Scientist: The target is a DUF2958 domain-containing protein from Bacillota: MVKLMTKRIEQSLLQHPLSSQNGKGFNAEIAVMFYNSEGPGTWILTEGEKQENGDWLLFGYCCIWEWEWGYVMLSELEELEFSIKEFKDAAGRKVKEYV

The starting nanobody, numbered sequentially along its chain, is: QVQLQESGGGLVQAGGSLRLSCTTSGRTSDVRSLSWFRQAPGEEREFVGAIFVRRGSAYYADSVKGRFTISRDNAKNTFYLQMNSLKTEDTAVYYCAASTRLYSSVNASGYKYWGQGTQVTVSS

Folding the sequences together gives this model.
Amino acid sequence: MVKLMTKRIEQSLLQHPLSSQNGKGFNAEIAVMFYNSEGPGTWILTEGEKQENGDWLLFGYCCIWEWEWGYVMLSELEELEFSIKEFKDAAGRKVKEYV
Amino acid sequence: QVQLQESGGGLVQAGGSLRLSCTTSGRTSDVRSLSWFRQAPGEEREFVGAIFVRRGSAYYADSVKGRFTISRDNAKNTFYLQMNSLKTEDTAVYYCAASTRLYSSVNASGYKYWGQGTQVTVSS
Repeated sequence: MVKLMTKRIEQSLLQHPLSSQNGKGFNAEIAVMFYNSEGPGTWILTEGEKQENGDWLLFGYCCIWEWEWGYVMLSELEELEFSIKEFKDAAGRKVKEYV
Repeated sequence: QVQLQESGGGLVQAGGSLRLSCTTSGRTSDVRSLSWFRQAPGEEREFVGAIFVRRGSAYYADSVKGRFTISRDNAKNTFYLQMNSLKTEDTAVYYCAASTRLYSSVNASGYKYWGQGTQVTVSS
């Protein structure tokens, strides 16, 4: 199975638990950014929480056809196997830099 | 392609509990998340909470966290919103909405599939 989680990504998400950037909107710091290399999909994720089963519940500014704030499960992205990639060098930047 | 029907609304005293149901039909295999919204008179639809259908993880708006729980009955394609410790501020029409996208929007504008709504009235 394709695994998207790395030690770097985990460290970044641990610095930004769910609800930790409430009210910042587009000024929120990016923890990790994923995109679909074979179709539509971009996930600019600013917060996350590790679940008891080892999965991750992530929050950010997401786009399949329209940009929306929302939640995604890491395992749902991993189901697309090799199509989902990390956009490198996004961590620490702000959402507004990419919208 | 996905039809939703809410039920279980009614009148309840503050501090009480109520359980809403959302029955899904049609192309339900495409549904990735099921969300609950509510709308008080003169207001926009407000996000209440959602569940990721296949993973079973749920998340909630701060205003209801700890009081409301979303769950699923896979055998019946039915989702529940258990509402405990109800307050008069919870009075609203409650809607379920479904998403087929790889994220669950916190905004009502992100959903195409809606039920007709069920009224919940919390009296003091």

Colleague: All structures and effects here come from comparing predicted complexes, and none is measured.

Scientist: What does L to I at position 102, in the binder's CDR3, do?

Colleague: Computed binding goes down, so the starting design remains the reference. Like leucine, isoleucine lies against target W43, E76 and L80, and it adds L77. However, the backbone hydrogen bond to W43 disappears, and binder Y103 loses target C63. Branching nearer the backbone may shift the loop unfavorably in this setting.

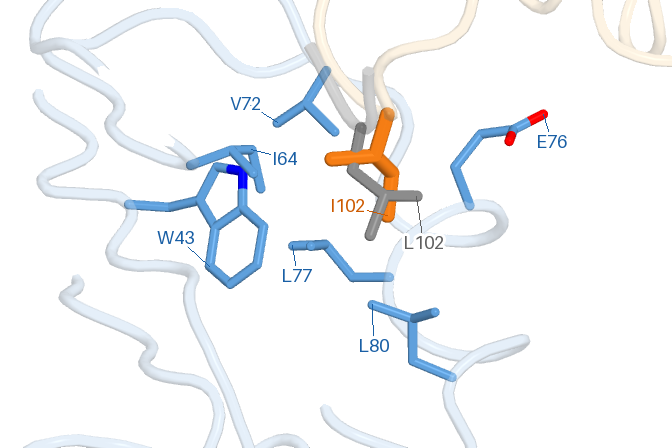
L (gray) to I (orange) at position 102, with target W43, E76, L77 and L80 in blue. Here and below, any dashes link polar atoms that lie close in one sampled model; the description keeps to bonds found in a majority of the models.

Scientist: And Y to I at position 103, next door?

Colleague: The modelled interface improves, and this mutant becomes the reference. Tyrosine's hydrogen bonds to target E68 and the E66 backbone go, but isoleucine still rests against C62, I64 and E68 and trades C63 for G70. Binder L102 gains target I64 and V72 while leaving L80. A compact hydrophobic side chain may let the loop settle better.

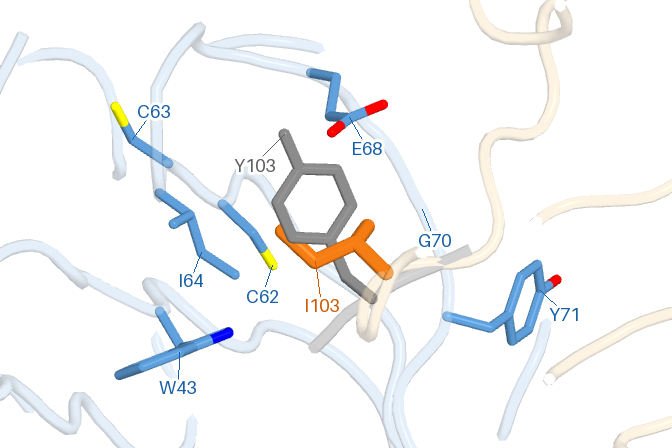
Y to I at position 103, beside target C62, I64, E68 and G70.

Scientist: What about I to L at position 103 with S to A at position 104?

Colleague: Computed binding is about the same, and the reference stays. Leucine exchanges target I64 for Y71. Alanine keeps serine's hydrogen bond to target Y71, which runs between backbones and so needs no hydroxyl.

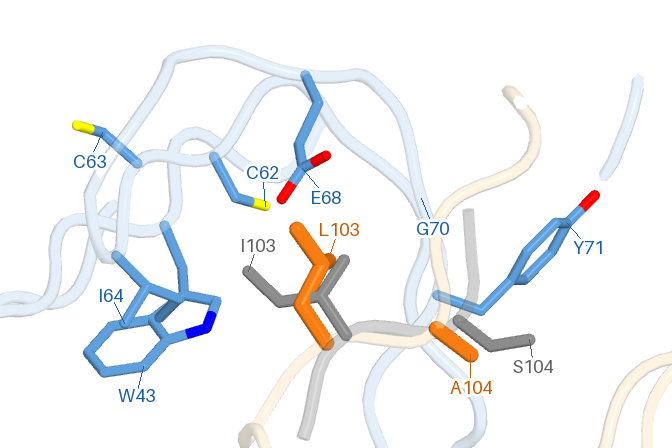
I to L at position 103 and S to A at position 104, near target C62, I64 and Y71.

Scientist: Suppose CDR3 takes L to N at position 102 and S to F at position 105?

Colleague: The modelled interface deteriorates sharply, and the binder cannot be placed reliably. In the reference, L102 meets target W43, I64, V72 and E76, while S105 only grazes target E68, W69 and G70. A polar amide may suit the largely hydrophobic patch poorly, or the ring may not fit, but the effects cannot be separated.

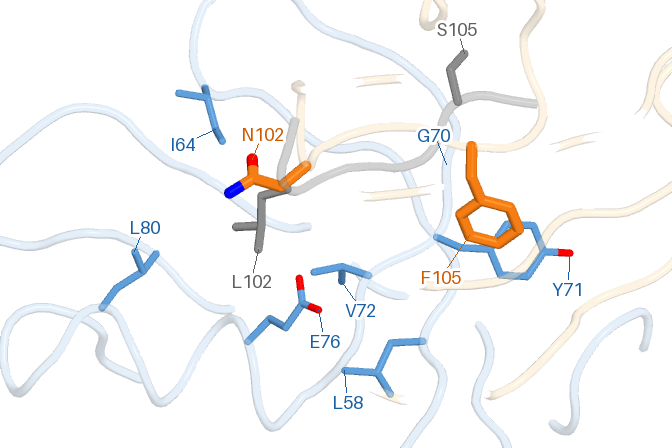
L to N at position 102 and S to F at position 105, laid onto the reference pose near target I64, G70 and V72.

Scientist: How does S to R at position 104 fare?

Colleague: Computed binding falls steeply. Serine's backbone pairs with target Y71, whereas this mutant has no dependable placement from which to read contacts. My inference is that arginine is too large to sit so close to the target strand.

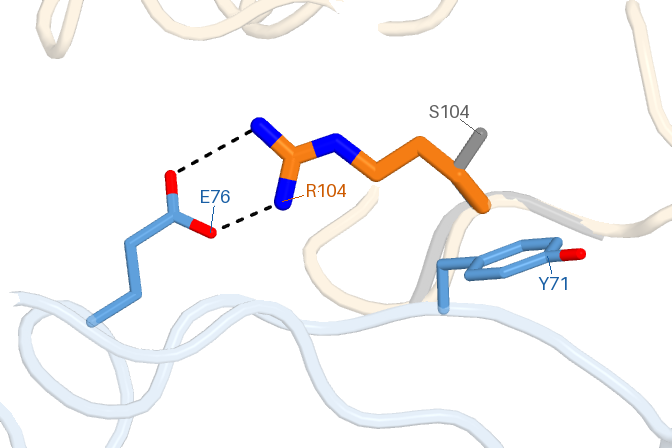
S to R at position 104, with target Y71 and E76.

Scientist: What happens with L to I at position 102 plus V to I at position 106?

Colleague: Computed binding goes up, and both mutations enter the reference. In CDR3, I106 keeps valine's backbone bond to target W69 and its contact with W69 and Y71, and also reaches F59. Binder I102 retains target W43 and I64 but leaves V72 and E76. Fuller contact with the aromatic patch could explain the gain, though I102 appears alone only in the earlier Y103 background, so the credit is uncertain.

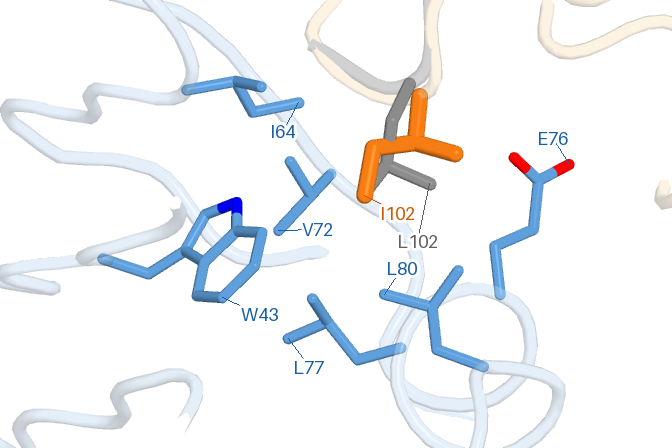
L to I at position 102, among target W43, I64, V72 and E76.

Scientist: And S to R at position 99 with G to K at position 110, both in CDR3?

Colleague: The modelled interface improves, making this the new reference. The old residues have little contact with the target. Now R99 forms a salt bridge with target E68, which binder R101 gives up, and K110 forms one with target E66. Added positive charge plausibly suits this acidic loop.

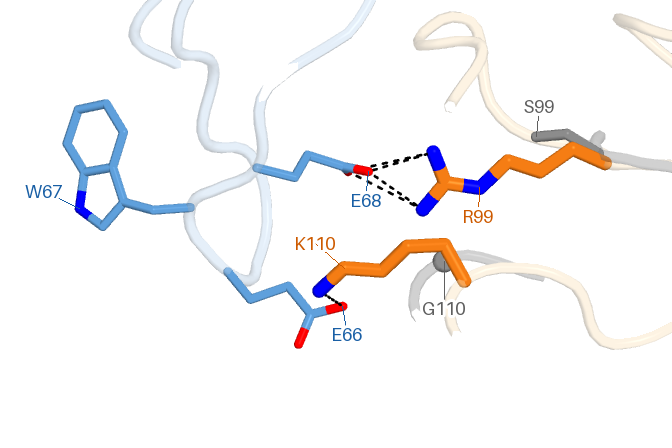
S to R at position 99 and G to K at position 110, with target E66, W67 and E68.

Scientist: What does S to A at position 104 do alone?

Colleague: It leaves computed binding essentially unchanged, so the reference keeps serine. The backbone bond to target Y71 persists, again suggesting that a small side chain is enough here.

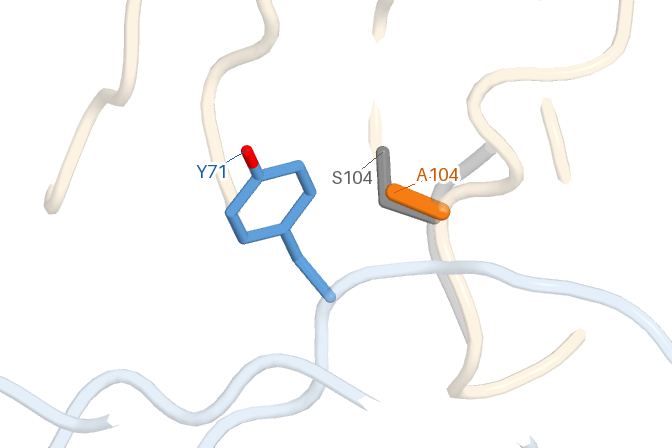
S to A at position 104, beside target Y71.

Scientist: How about I to M at position 102 with S to K at position 104?

Colleague: Computed binding goes down a long way. Methionine trades target V72 for W43, I64 and L77, while lysine keeps the backbone bond to target Y71 and adds a salt bridge to E76. Binder F52 loses target V72, but the contacts hardly explain such a drop. Bulk at 104 is a suspect, given the arginine mutant, though methionine may contribute.

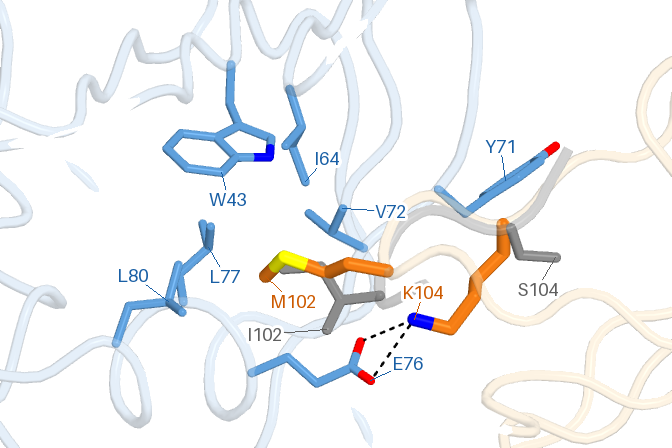
I to M at position 102 and S to K at position 104, near target W43, Y71, E76 and L80.

Scientist: What comes of R to S at position 55, in CDR2, with R to S at position 99?

Colleague: The modelled interface holds about level, and neither mutation is kept. Binder S55 still touches target M73 but loses arginine's hydrogen bond to S75 and salt bridge to E79. Position 99 lets go of target E68, but binder R101 resumes that bridge, which may compensate.

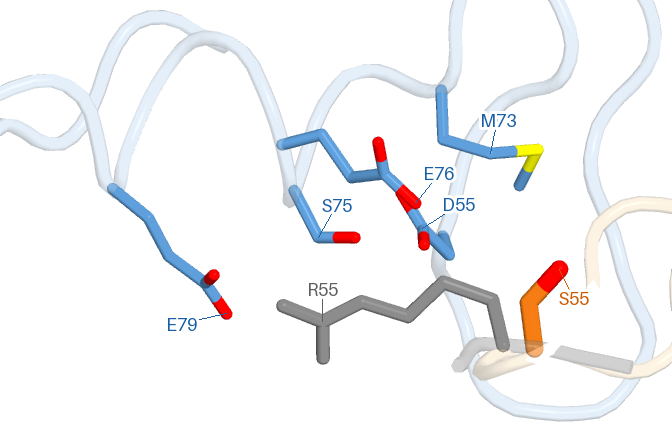
R to S at position 55, with target M73, S75 and E79.

Scientist: And R to F at position 32, in CDR1, with F to Y at position 52, in CDR2?

Colleague: The modelled interface deteriorates. Binder F32 touches target E76 but cannot replace arginine's salt bridge. Binder Y52 keeps the ring's contacts with target L57, Y71, V72 and M73 and adds hydrogen bonds to the Y71 and V72 backbone. The lost charge pair or the cost of burying a hydroxyl could be responsible.

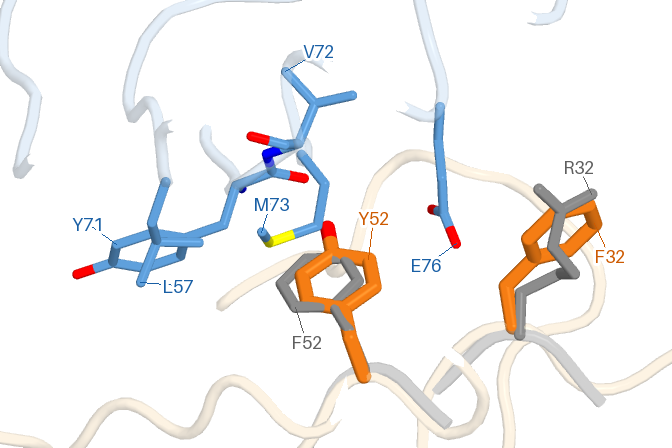
R to F at position 32 and F to Y at position 52, near target Y71, V72, M73 and E76.

Scientist: Within CDR2, what about R to K at position 54 with R to S at position 55?

Colleague: Computed binding hardly moves, and the reference stands. Binder R54 only brushes target E76, whereas K54 forms a salt bridge with target E79. That may stand in for the bridge lost at binder position 55.

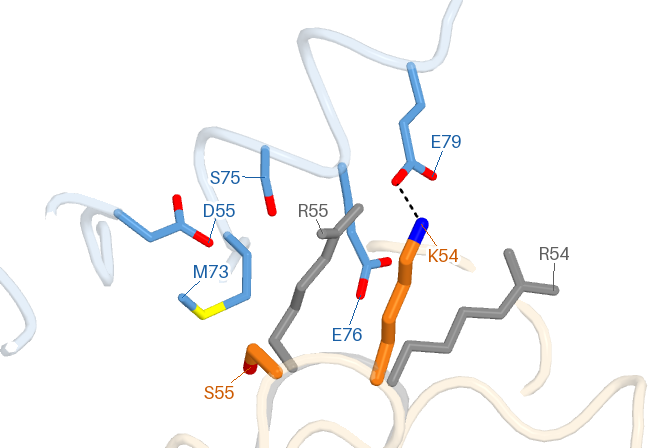
R to K at position 54 and R to S at position 55, with target M73, S75 and E79.

Scientist: What is the effect of S to Y at position 104?

Colleague: There is a large drop in computed binding. Tyrosine keeps the backbone bond to target Y71 and lies against L57 and Y71, but binder R55, S57 and I102 lose their contacts with target M73, Q51 and L80, respectively. Making room for the ring seems to disturb the wider interface, consistent with a size limit here.

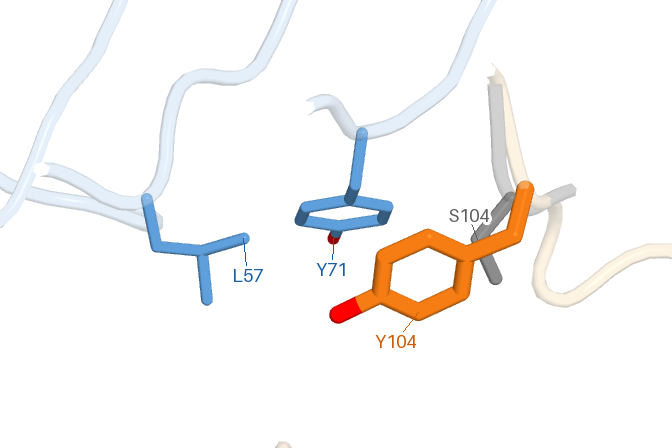
S to Y at position 104, beside target L57 and Y71.

Scientist: And R to K at position 54 by itself?

Colleague: The modelled interface is neither better nor worse, so arginine stays. Lysine gains the salt bridge to target E79, while binder R55 loses target M73, S75 and E76. These changes may offset each other.

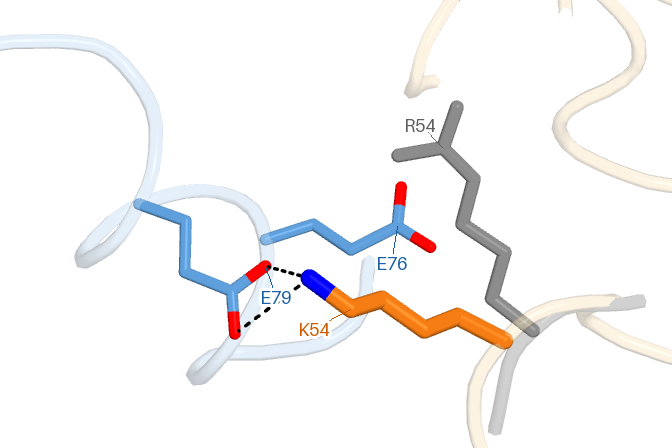
R to K at position 54, with target E76 and E79.

Scientist: How does F to M at position 52 with R to D at position 55 fare?

Colleague: Computed binding goes down. Methionine keeps target V72 and M73 but loses the ring's contact with L57 and Y71. Aspartate gives up the bridge to target E79 and, despite a hydrogen bond to N53, sits near the target's own D55. Both reduced packing and charge repulsion are plausible causes.

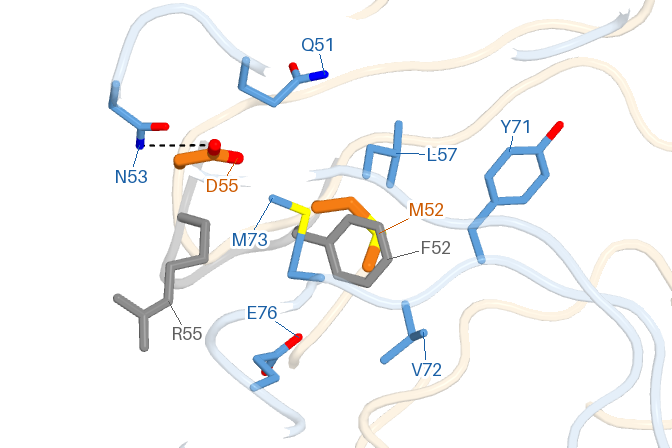
F to M at position 52 and R to D at position 55, near target N53, L57, Y71 and M73.

Scientist: What does R to N at position 99 do?

Colleague: Computed binding stays much the same, as does the reference. Asparagine makes no lasting target contact, and binder R101 again takes over the bridge to target E68. This suggests that K110 matters more than R99 in their joint gain.

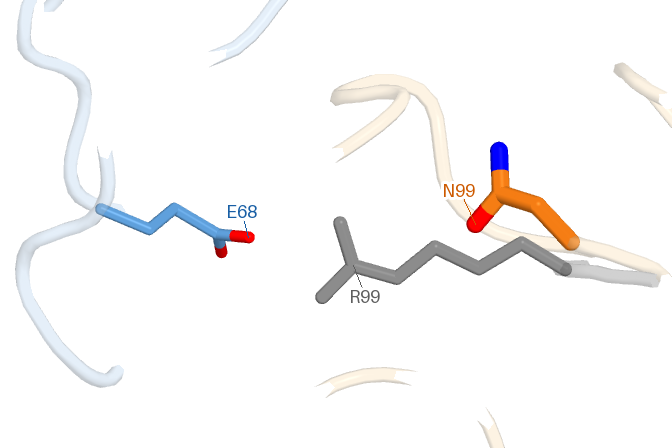
R to N at position 99, beside target E68.

Scientist: And R to S at position 55 alone?

Colleague: The modelled interface shows no real change, so the mutation is not carried forward. Of arginine's target partners, serine retains only M73, but binder R54 picks up the bridge to target E79. The neighboring arginine appears able to cover that charge.

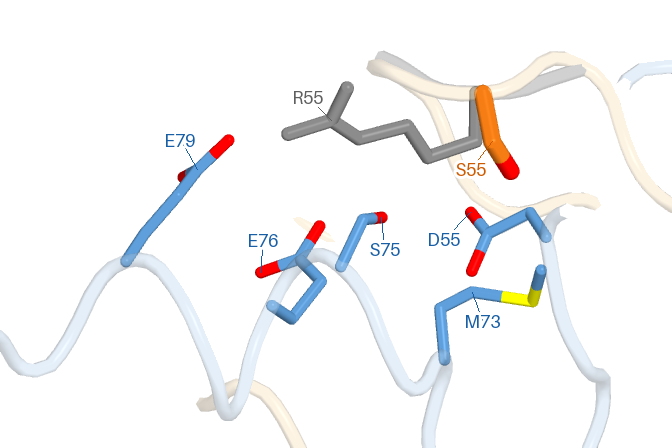
R to S at position 55, near target M73, S75, E76 and E79.

Scientist: What about I to V at position 102?

Colleague: Computed binding is roughly level, and isoleucine stays. The shorter valine only skims target V72, E76 and L80, while binder I103 gains target V72. Tight packing at 102 appears dispensable, perhaps because its neighbor compensates.

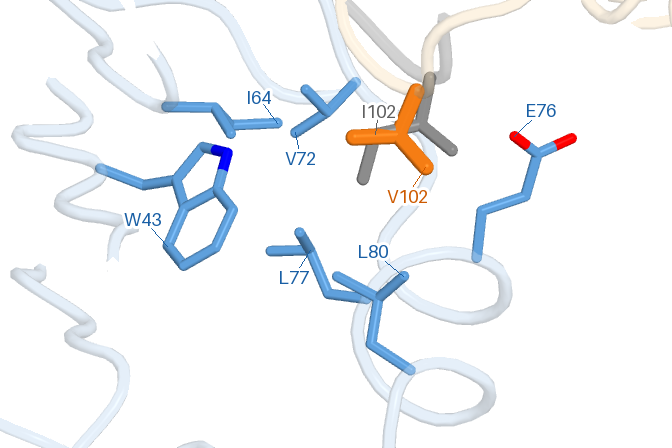
I to V at position 102, among target I64, V72, E76 and L80.

Scientist: Which design comes out best overall?

Colleague: The current reference, whose modelled interface is confidently placed and far better than the starting one. It carries S to R at position 99, L to I at position 102, Y to I at position 103, V to I at position 106 and G to K at position 110: QVQLQESGGGLVQAGGSLRLSCTTSGRTSDVRSLSWFRQAPGEEREFVGAIFVRRGSAYYADSVKGRFTISRDNAKNTFYLQMNSLKTEDTAVYYCAARTRIISSINASKYKYWGQGTQVTVSS

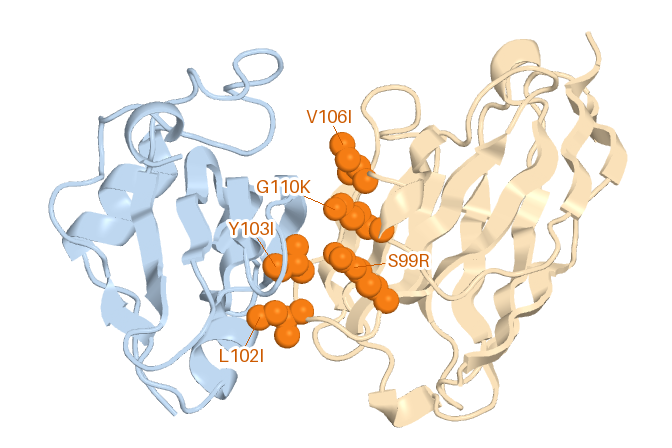
The final complex, with the target pale blue, the binder pale orange and side chains that differ from the start as orange spheres.

Scientist: So what does this target want from a binder?

Colleague: The predictions favor a CDR3 that pairs its backbone with target Y71 through a small residue at 104, serine or alanine. Beside it they favor aliphatic side chains: isoleucine or valine at 102, facing target V72 and L80, and isoleucine or leucine at 103, against target C62 and G70. Isoleucine at 106 belongs to a favorable pair, though it is not among the final design's main contacts. In CDR2, F52 covers the strand surface at target L57, Y71, V72 and M73, assisted by binder Y59.

Around this core, they favor positive charge facing the target's glutamates: binder K110 for E66, R99 or R101 for E68, R32 for E76, and a basic residue at 54 or 55 for E79. Some of these charges seem replaceable when another covers the same glutamate.

The clearest thing to avoid is bulk at 104, even when it adds contacts. Computed binding also goes down with N102 plus F105, F32 plus Y52, and M52 plus D55 in the binder, though those warnings apply to the pairs, since none of these mutations is assessed alone.